# Mutations at the interface of a minibinder and an SseB N-terminal domain

The site posed a problem of mixed chemistry. A binder had to satisfy backbone hydrogen-bonding groups along a strand and its adjoining loop, then cover a helical surface where methionine and leucine lay among amides and charges of both signs. The target was an SseB protein N-terminal domain-containing protein from an Erysipelotrichaceae bacterium, and the binder had 68 residues. All structures and effects on binding were computed, and none was measured.

Target sequence: MKKYTDSMDIRMDAKLDQLLSQRKAPLSEEGMNQVLRDLTMHLTGNTVFACAVYPKEEALSKIDIHAADIEKADVMQGNDNEKYFPVYTDIDHLKKAKPVLKIGEFIYLMDKQDILDFLNSNEKVAAAVANPMEDDLLLYRMQLQNMIQIGRDSQKR

Starting binder: GFTFTEEIDANDEDDSEERRRLIREELEENERILRELREEVRTSEDGEEAEDKLFRYVLDAKDPRAFQ

A model of the two together, with the target as the first chain:
Amino acid sequence: MKKYTDSMDIRMDAKLDQLLSQRKAPLSEEGMNQVLRDLTMHLTGNTVFACAVYPKEEALSKIDIHAADIEKADVMQGNDNEKYFPVYTDIDHLKKAKPVLKIGEFIYLMDKQDILDFLNSNEKVAAAVANPMEDDLLLYRMQLQNMIQIGRDSQKR
Amino acid sequence: GFTFTEEIDANDEDDSEERRRLIREELEENERILRELREEVRTSEDGEEAEDKLFRYVLDAKDPRAFQ
């Protein structure tokens, strides 16, 4: 996962934002099934999420880190008493939720494999949640694994 | 919804080895199932039905413990 700096030009994923907005709309069963299909297929592509974590001291100088380089993270408690790791579809969503970072907290860009590696290293966390309190898109280990595998196989074609 | 935010220690190794093993086993089984469904898509005469079955599996795989 790559460290984000304000000098980086990160394009918004306008299609993902559109699909997430449609997912929240009142739709017929067929319409919702179509949106969920389109969303899933989009997520099998190269999707990148912003996250805020506390890297280990030895990793502070690194541009690229792994799940093992993370010392601490903020998670959200769900009403089901499970823990969820917040991720964001772009920097603007993250900054809206965390306008001021805590000391030792930095922004990193995670692909689906980075998120899955974090979840597998932190088994107390049930899933990632993209854009919590807005879109609330839950990303479980098995969904991430499925989307990663489908994305790989599509590239071989 | 969500009730509150808390800080956790990442990569905490105490008391987690059994849960980590369980997660790994569930992910290995899921990978096997996904491979079988993708093979069915490649070989089936009714590729549309096989693709719909694959899509439903991808979508419904929210939590390994919830597959029952």

The binder's N-terminal strand and loop ran along target residues 71–79. Its first helix crossed the target helix bearing Met142, Asn146 and Asp153, and its second reached target Leu36 and Arg37. Each design was built from and compared with the best so far, called the reference.

## L34T

Against the starting reference, L34T was predicted to leave binding essentially unchanged. In the binder's first helix, Leu34 had packed against target Asn146 and Gln149, whereas the shorter threonine reached only Asn146. A large hydrophobic side chain therefore seemed unnecessary between these amides. The mutation was not kept.

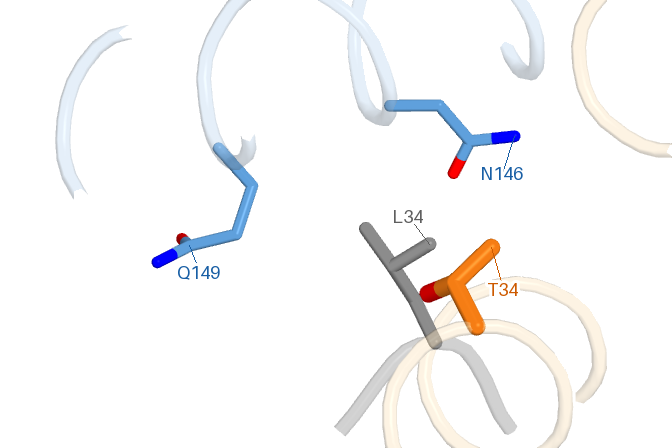
L34T beside target Asn146 and Gln149, with the old side chain gray, the new one orange and target residues blue. These views use one predicted model apiece and draw its polar contacts as dashes; the discussion ignores those that don't recur across predictions.

## F4W, E7P and D63S

Introducing F4W, E7P and D63S raised the predicted affinity, and this design became the reference. In the binder's strand, Phe4 had contacted only target Gln77, while tryptophan spread across target Asp74, Val75, Met76, Pro86 and Lys98. Proline at loop position 7 gave up a salt bridge to target Lys72 but removed a negative charge near target Asp74. Position 63 only grazed the target before and after. Broader aromatic packing and reduced repulsion were both plausible causes, although neither was isolated.

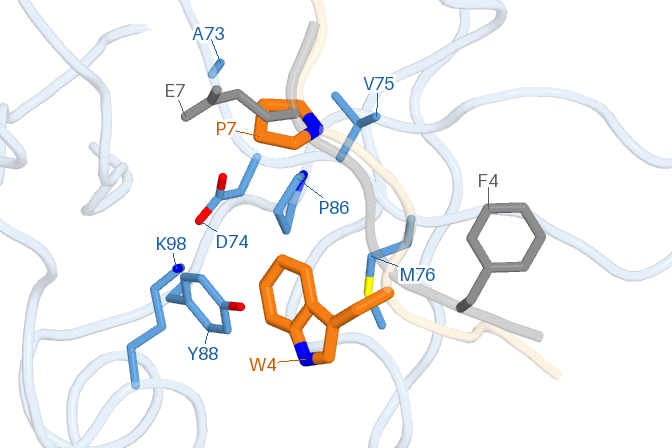
F4W and E7P with target Asp74, Val75, Met76, Pro86 and Lys98.

## P7R, A10Q, V58T and K62D

Swapped into the reference, P7R, A10Q, V58T and K62D impaired modelled binding and were discarded. Binder Arg7 formed a salt bridge with target Asp74 and a hydrogen bond to target Tyr54, but sat near the like charges of target Lys72 and Lys102. Gln10 added hydrogen bonds to the target backbone. Thr58 traded packing on target Ile150 for Thr40, and Asp62 lost the lysine's contact with target Tyr140. Repulsion and lost packing may have outweighed the new polar bonds.

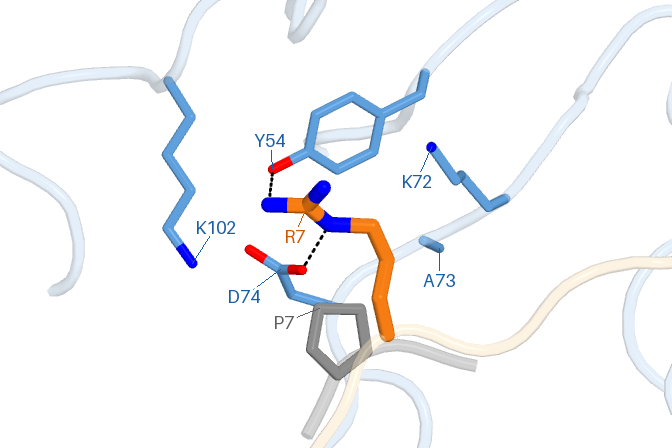
P7R among target Tyr54, Lys72, Asp74 and Lys102.

## I8V, A10V, N11G and F55L

Once I8V, A10V, N11G and F55L were made, the binder was expected to grip more loosely, so the reference stood. In the binder's loop, Val8 lost the isoleucine's packing on target Lys83, Asn122 and Lys124, while Val10 gained target Phe118. Asn11 had hydrogen-bonded to the backbone of target Ala67 and Ile70, which glycine, lacking a side chain, no longer did; its backbone bond also moved from target Asn122 to Ser121. In the second helix, Leu55 exchanged target Thr40 for Met41. Weaker anchoring of the loop was one possible explanation.

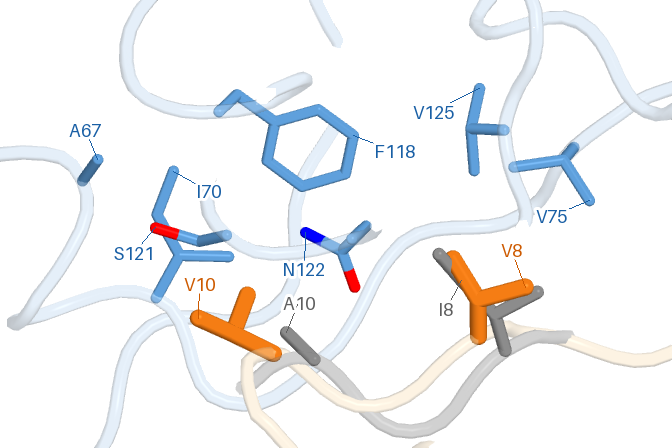
I8V and A10V with target Ile70, Val75, Phe118 and Val125.

## L34N

L34N was a predicted gain for binding and entered the reference. Asparagine kept the leucine's packing on target Asn146 and Gln149 and added a hydrogen bond to Asn146. Nearby, binder Asn30 gained a bond to the backbone of target Met142, and binder Arg38 packed on target Gln149 and Ile150. Threonine had formed no hydrogen bond here and brought no gain, which suggested that the amide's reach and geometry mattered more than polarity alone.

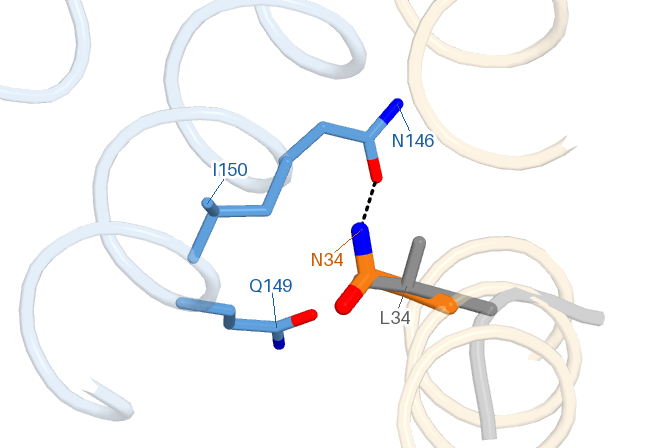
L34N with target Asn146, Gln149 and Ile150.

## T5A

The T5A variant was computed to bind much like the reference and was not adopted. Just beyond the binder's strand, alanine lost the threonine's packing on target Met76 and Gln77 but retained both packing and a backbone hydrogen bond with target Val75. This position appeared to work mainly through its backbone.

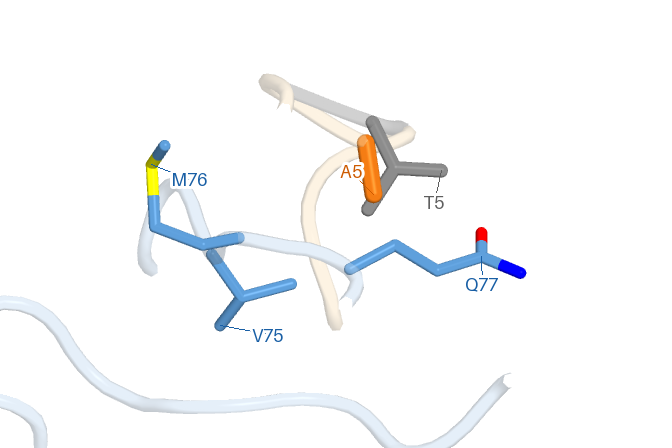
T5A alongside target Val75, Met76 and Gln77.

## I23R, L59W and K62M

Against the reference, I23R, L59W and K62M were predicted to give a poorer binder and were dropped. Binder Ile23 had packed on target Glu123 and Arg141; arginine lost that packing and placed a positive charge near Arg141. Trp59 stayed on target Leu36 and added hydrogen bonds to its backbone and to target Thr40. Met62 contacted target Gln143 but left Tyr140. Repulsion at position 23 was a likely contributor, though the mutations were not separated.

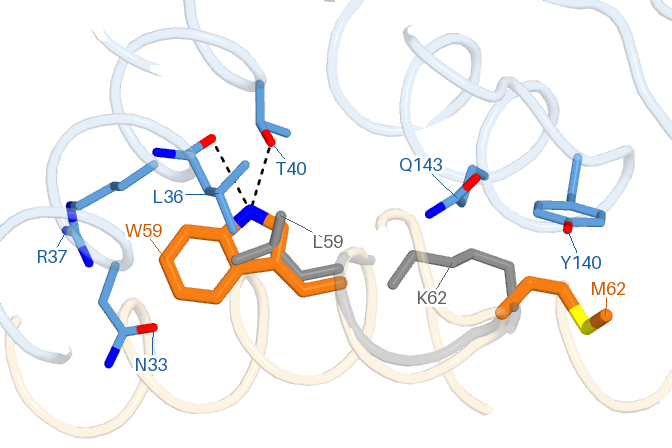
L59W and K62M with target Leu36, Thr40, Tyr140 and Gln143.

## E48D

Introducing E48D kept the predicted affinity about level, and the reference was retained. Neither acid made a lasting target contact from this position in the second helix, consistent with the lack of effect.

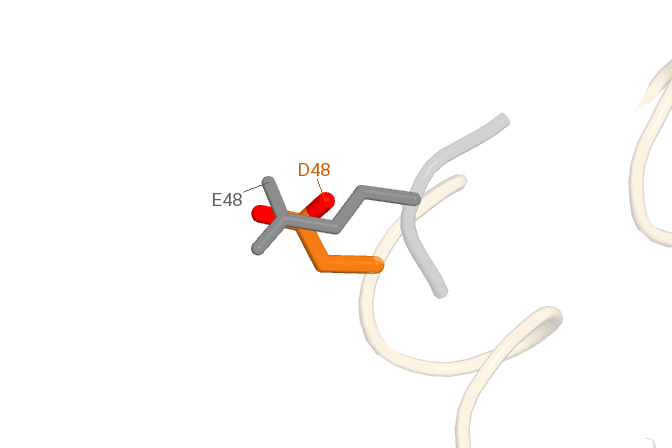
E48D, with no target residue near enough to be drawn.

## R38K

Swapped into the reference, R38K severely impaired modelled binding and was rejected. Lysine in the first helix preserved the salt bridge to target Asp153 and contact with Gln149, but lost the arginine's packing on target Ile150. Binder Asn34 also lost its packing on target Asn146, and binder Arg42 its salt bridge to Asp153. Charge alone was evidently insufficient. Arginine's broad, flat guanidinium group may have helped seat this part of the helix.

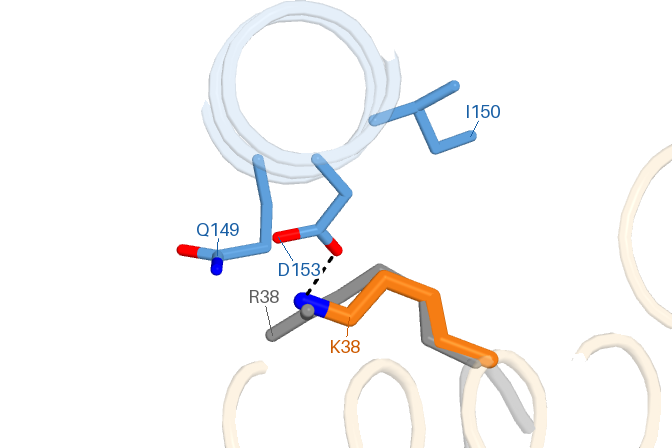
R38K with target Gln149, Ile150 and Asp153.

## R19V, V41A, R42F and Y57K

With R19V, V41A, R42F and Y57K, the binder was expected to grip far more loosely, and none was kept. Binder Val19 still packed on target Glu123, and position 41 remained out of contact. Phe42 removed a salt bridge to target Asp153, while Lys57 only brushed target Asn146, on which tyrosine had packed. Binder Asn30, Asn34 and Arg38 also lost contacts, suggesting a wider loosening of the helical interface.

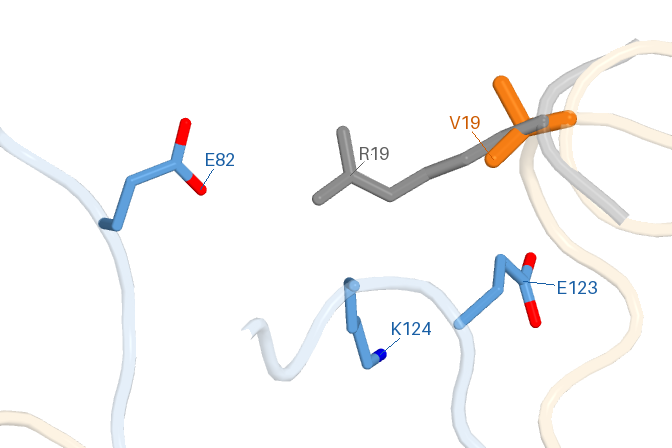
R19V with target Glu82, Glu123 and Lys124.

## E31R, F55L, R56D and L59I

Together, E31R, F55L, R56D and L59I were a predicted gain for binding and formed the new reference. Binder Arg31 packed on target Gln145, which glutamate had scarcely reached. In the second helix, Asp56 replaced a non-contacting arginine and formed a salt bridge with target Arg37. Leu55 and Ile59 both added packing on Arg37, and the Ile59 backbone bonded to target Gln143.

An acid and two aliphatic side chains plausibly suited the charged tip and hydrocarbon stem of Arg37, but no single mutation could be credited. F55L had also appeared in a design predicted to be weaker, so that earlier loss need not have been its doing.

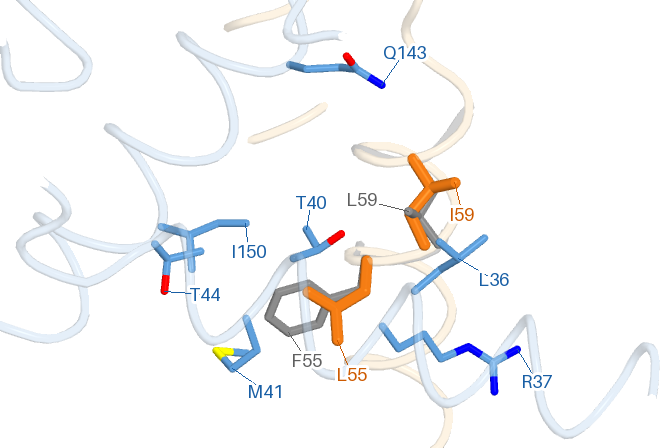
F55L and L59I with target Leu36, Arg37, Thr40, Met41 and Gln143.

## D9S, L27I, L54M and A61L

The variant carrying D9S, L27I, L54M and A61L was predicted to bind far more weakly and was discarded. It could not be placed reliably on the target, so its contacts offered no explanation. In the reference, binder Leu27 and Ala61 both lay against target Met142, Leu54 packed on target Ile150, and the Asp9 backbone bonded to target Lys124. Crowding near Met142 was conceivable but untested.

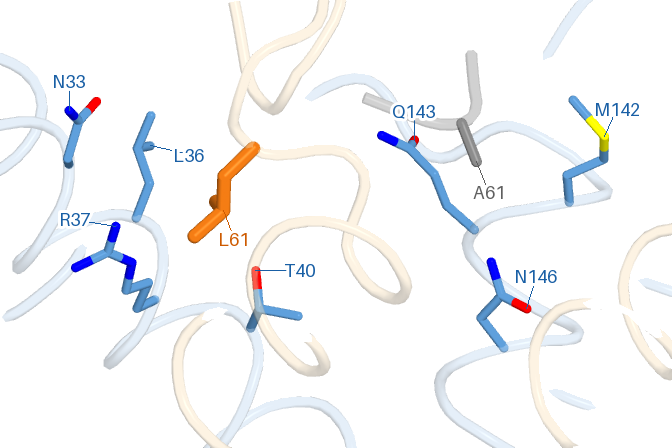
A61L, with the variant laid onto the earlier design's pose, near target Leu36, Thr40, Met142 and Gln143.

## R31E, N34L, D56R and K62R

Against the reference, R31E, N34L, D56R and K62R were predicted to leave a much poorer binder and were not retained. The first three restored starting residues. Binder Glu31 largely withdrew from target Gln145, Leu34 lost the hydrogen bond to target Asn146, and Arg56 lost the salt bridge to target Arg37. Arg62 packed on target Tyr140 as lysine had. The result agreed with the earlier preference for Asn34, without apportioning the loss.

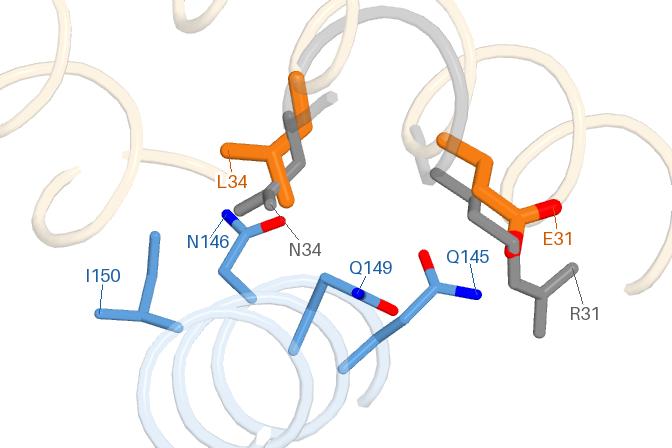
N34L and R31E with target Gln145, Asn146 and Gln149.

## W4Y, D15N and F67E

Introducing W4Y, D15N and F67E lowered the predicted affinity, and the reference stood. Binder Tyr4 gained a hydrogen bond to target Tyr88 but lost the tryptophan's packing on target Val75 and Pro86. In the loop, Asn15 removed both a repulsion with target Glu123 and a salt bridge to target Lys124. Near the binder's C-terminus, Glu67 abandoned the phenylalanine's contacts with target Val125, Ala126 and Arg141. The smaller ring at position 4 was one candidate cause.

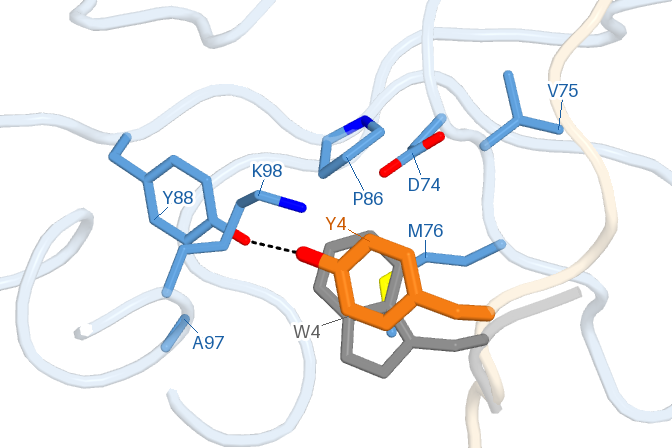
W4Y with target Val75, Met76, Pro86, Tyr88 and Lys98.

## F67H

Swapped into the reference, F67H did not appreciably alter modelled binding and was not adopted. Histidine lost the packing on target Val125, Ala126 and Arg141 and only skimmed target Met142. Those contacts thus appeared dispensable, making their loss a poor explanation for the preceding design.

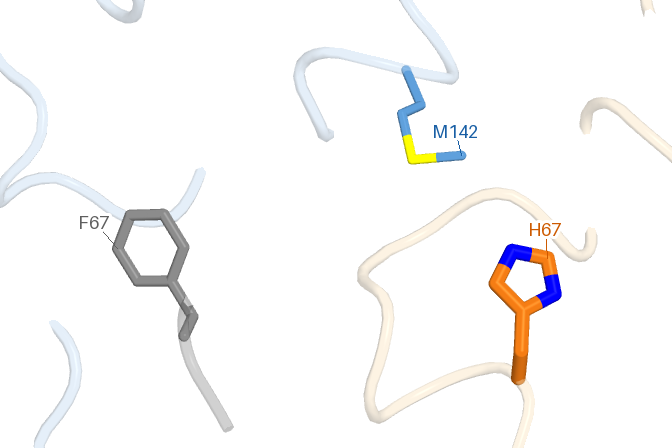
F67H near target Met142, with the old binder laid onto the new pose.

## A10I, N11I and S63W

Once A10I, N11I and S63W were made, the expected grip was far looser, and all three were dropped. Binder Ile10 kept its backbone bond to target Glu71 and added packing on Phe118. Ile11 lost the asparagine's hydrogen bonds to target Ala67, Ile70 and Asn122, and Trp63 lost the serine's contact with target Tyr140. As with N11G, removing the amide may have unfastened the loop, although both designs also enlarged residue 10.

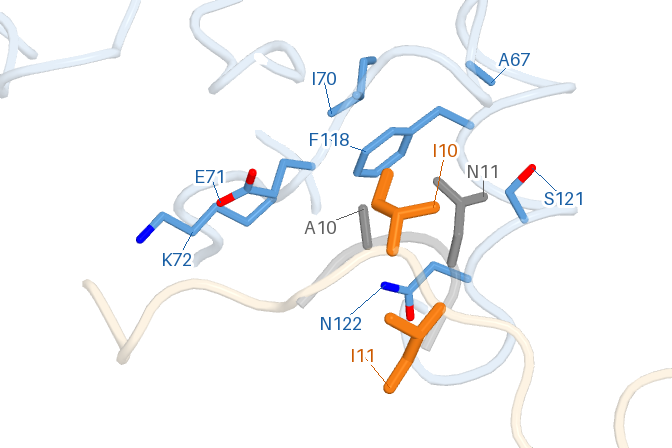
A10I and N11I with target Ala67, Ile70, Glu71, Phe118 and Asn122.

## F2I, D12Y and L54I

The combination of F2I, D12Y and L54I was a large predicted loss for binding and was rejected. In the binder's strand, Phe2 had filled a largely hydrophobic patch around target Met76, Tyr84 and Val129. Isoleucine kept those contacts and gained target Met133, but lost Gly78, Asp136 and Leu138. Tyr12 forfeited a salt bridge to target Lys124. Ile54 still packed on target Ile150, though binder Arg38 no longer did. Any of these differences could have contributed.

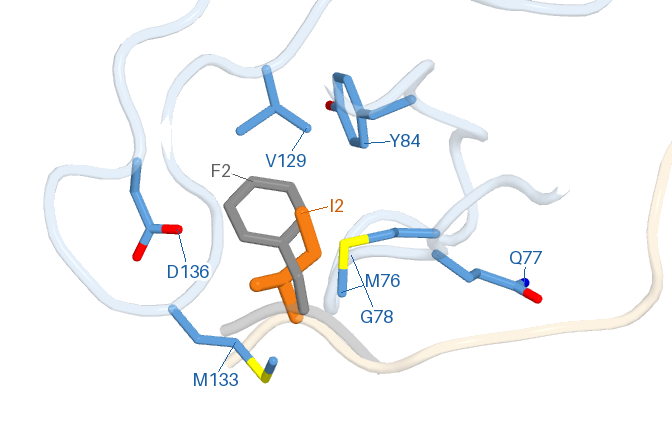
F2I with target Met76, Gly78, Tyr84, Val129 and Met133.

## F2Y, N30H and F67I

The variant with F2Y, N30H and F67I was computed to be a weaker binder and was not kept. Binder Tyr2 retained the phenylalanine's contacts except target Leu138. His30 still packed on target Met142 but lost the hydrogen bonds to its backbone and to target Gln145 and Asn146. Ile67 made no stable contact. Since F67H had been tolerated, positions 2 and 30 seemed the likelier sources of the loss.

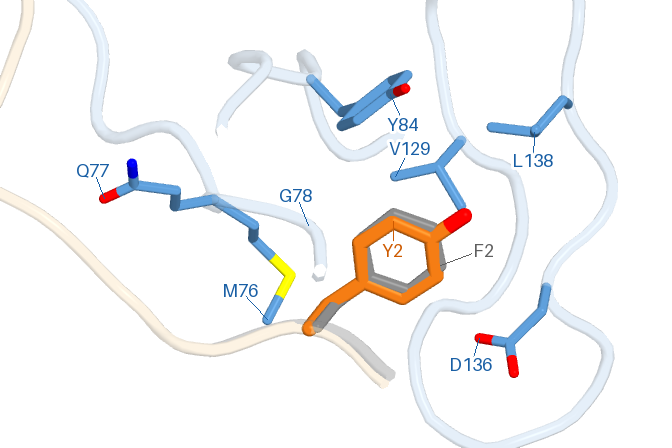
F2Y with target Met76, Tyr84, Val129, Asp136 and Leu138.

## The final design and the preferences of the target

The best design carried F4W, E7P, E31R, L34N, F55L, R56D, L59I and D63S. It was predicted to bind far better than the starting binder, with a confidently modelled interface.

Final binder: GFTWTEPIDANDEDDSEERRRLIREELEENRRINRELREEVRTSEDGEEAEDKLLDYVIDAKSPRAFQ

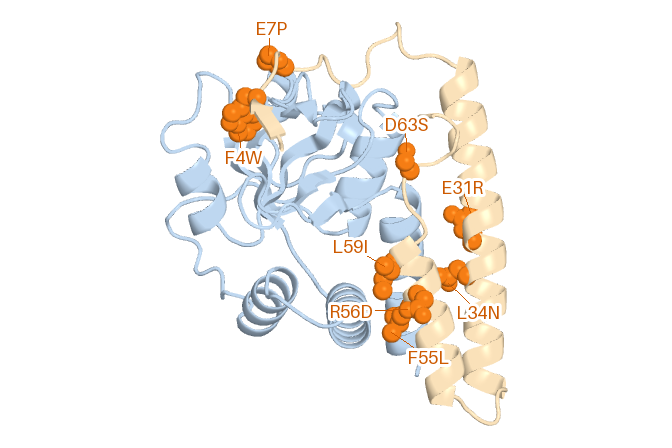
The final complex, with the target pale blue, the binder pale orange and side chains that differ from the start as orange spheres.

Along the target's strand and loop, the predictions favored backbone pairing supported by binder Phe2 and Trp4, an uncharged Pro7, Ile8, a small Ala10 and a hydrogen-bonding Asn11. Along the first binder helix, they favored aliphatic Ile23 and Leu27 near target Arg141, amides at 30 and 34 facing target Asn146, and Arg38 across target Ile150 and Asp153. Around target Arg37, they favored acids at binder positions 52 and 56, with aliphatic residues at 55 and 59. Only the preferences for Asn34 and Arg38 rested on single mutations; the others were inferred from combinations and contacts. Binder positions 5, 48 and 67 each tolerated the one substitution tested alone.

The predictions argued most clearly against lysine in place of Arg38. More tentatively, they disfavored removing the amides at binder positions 11 and 30, shrinking the aromatics at 2 and 4, and placing positive charge at 7 or 23, beside the target's own basic residues.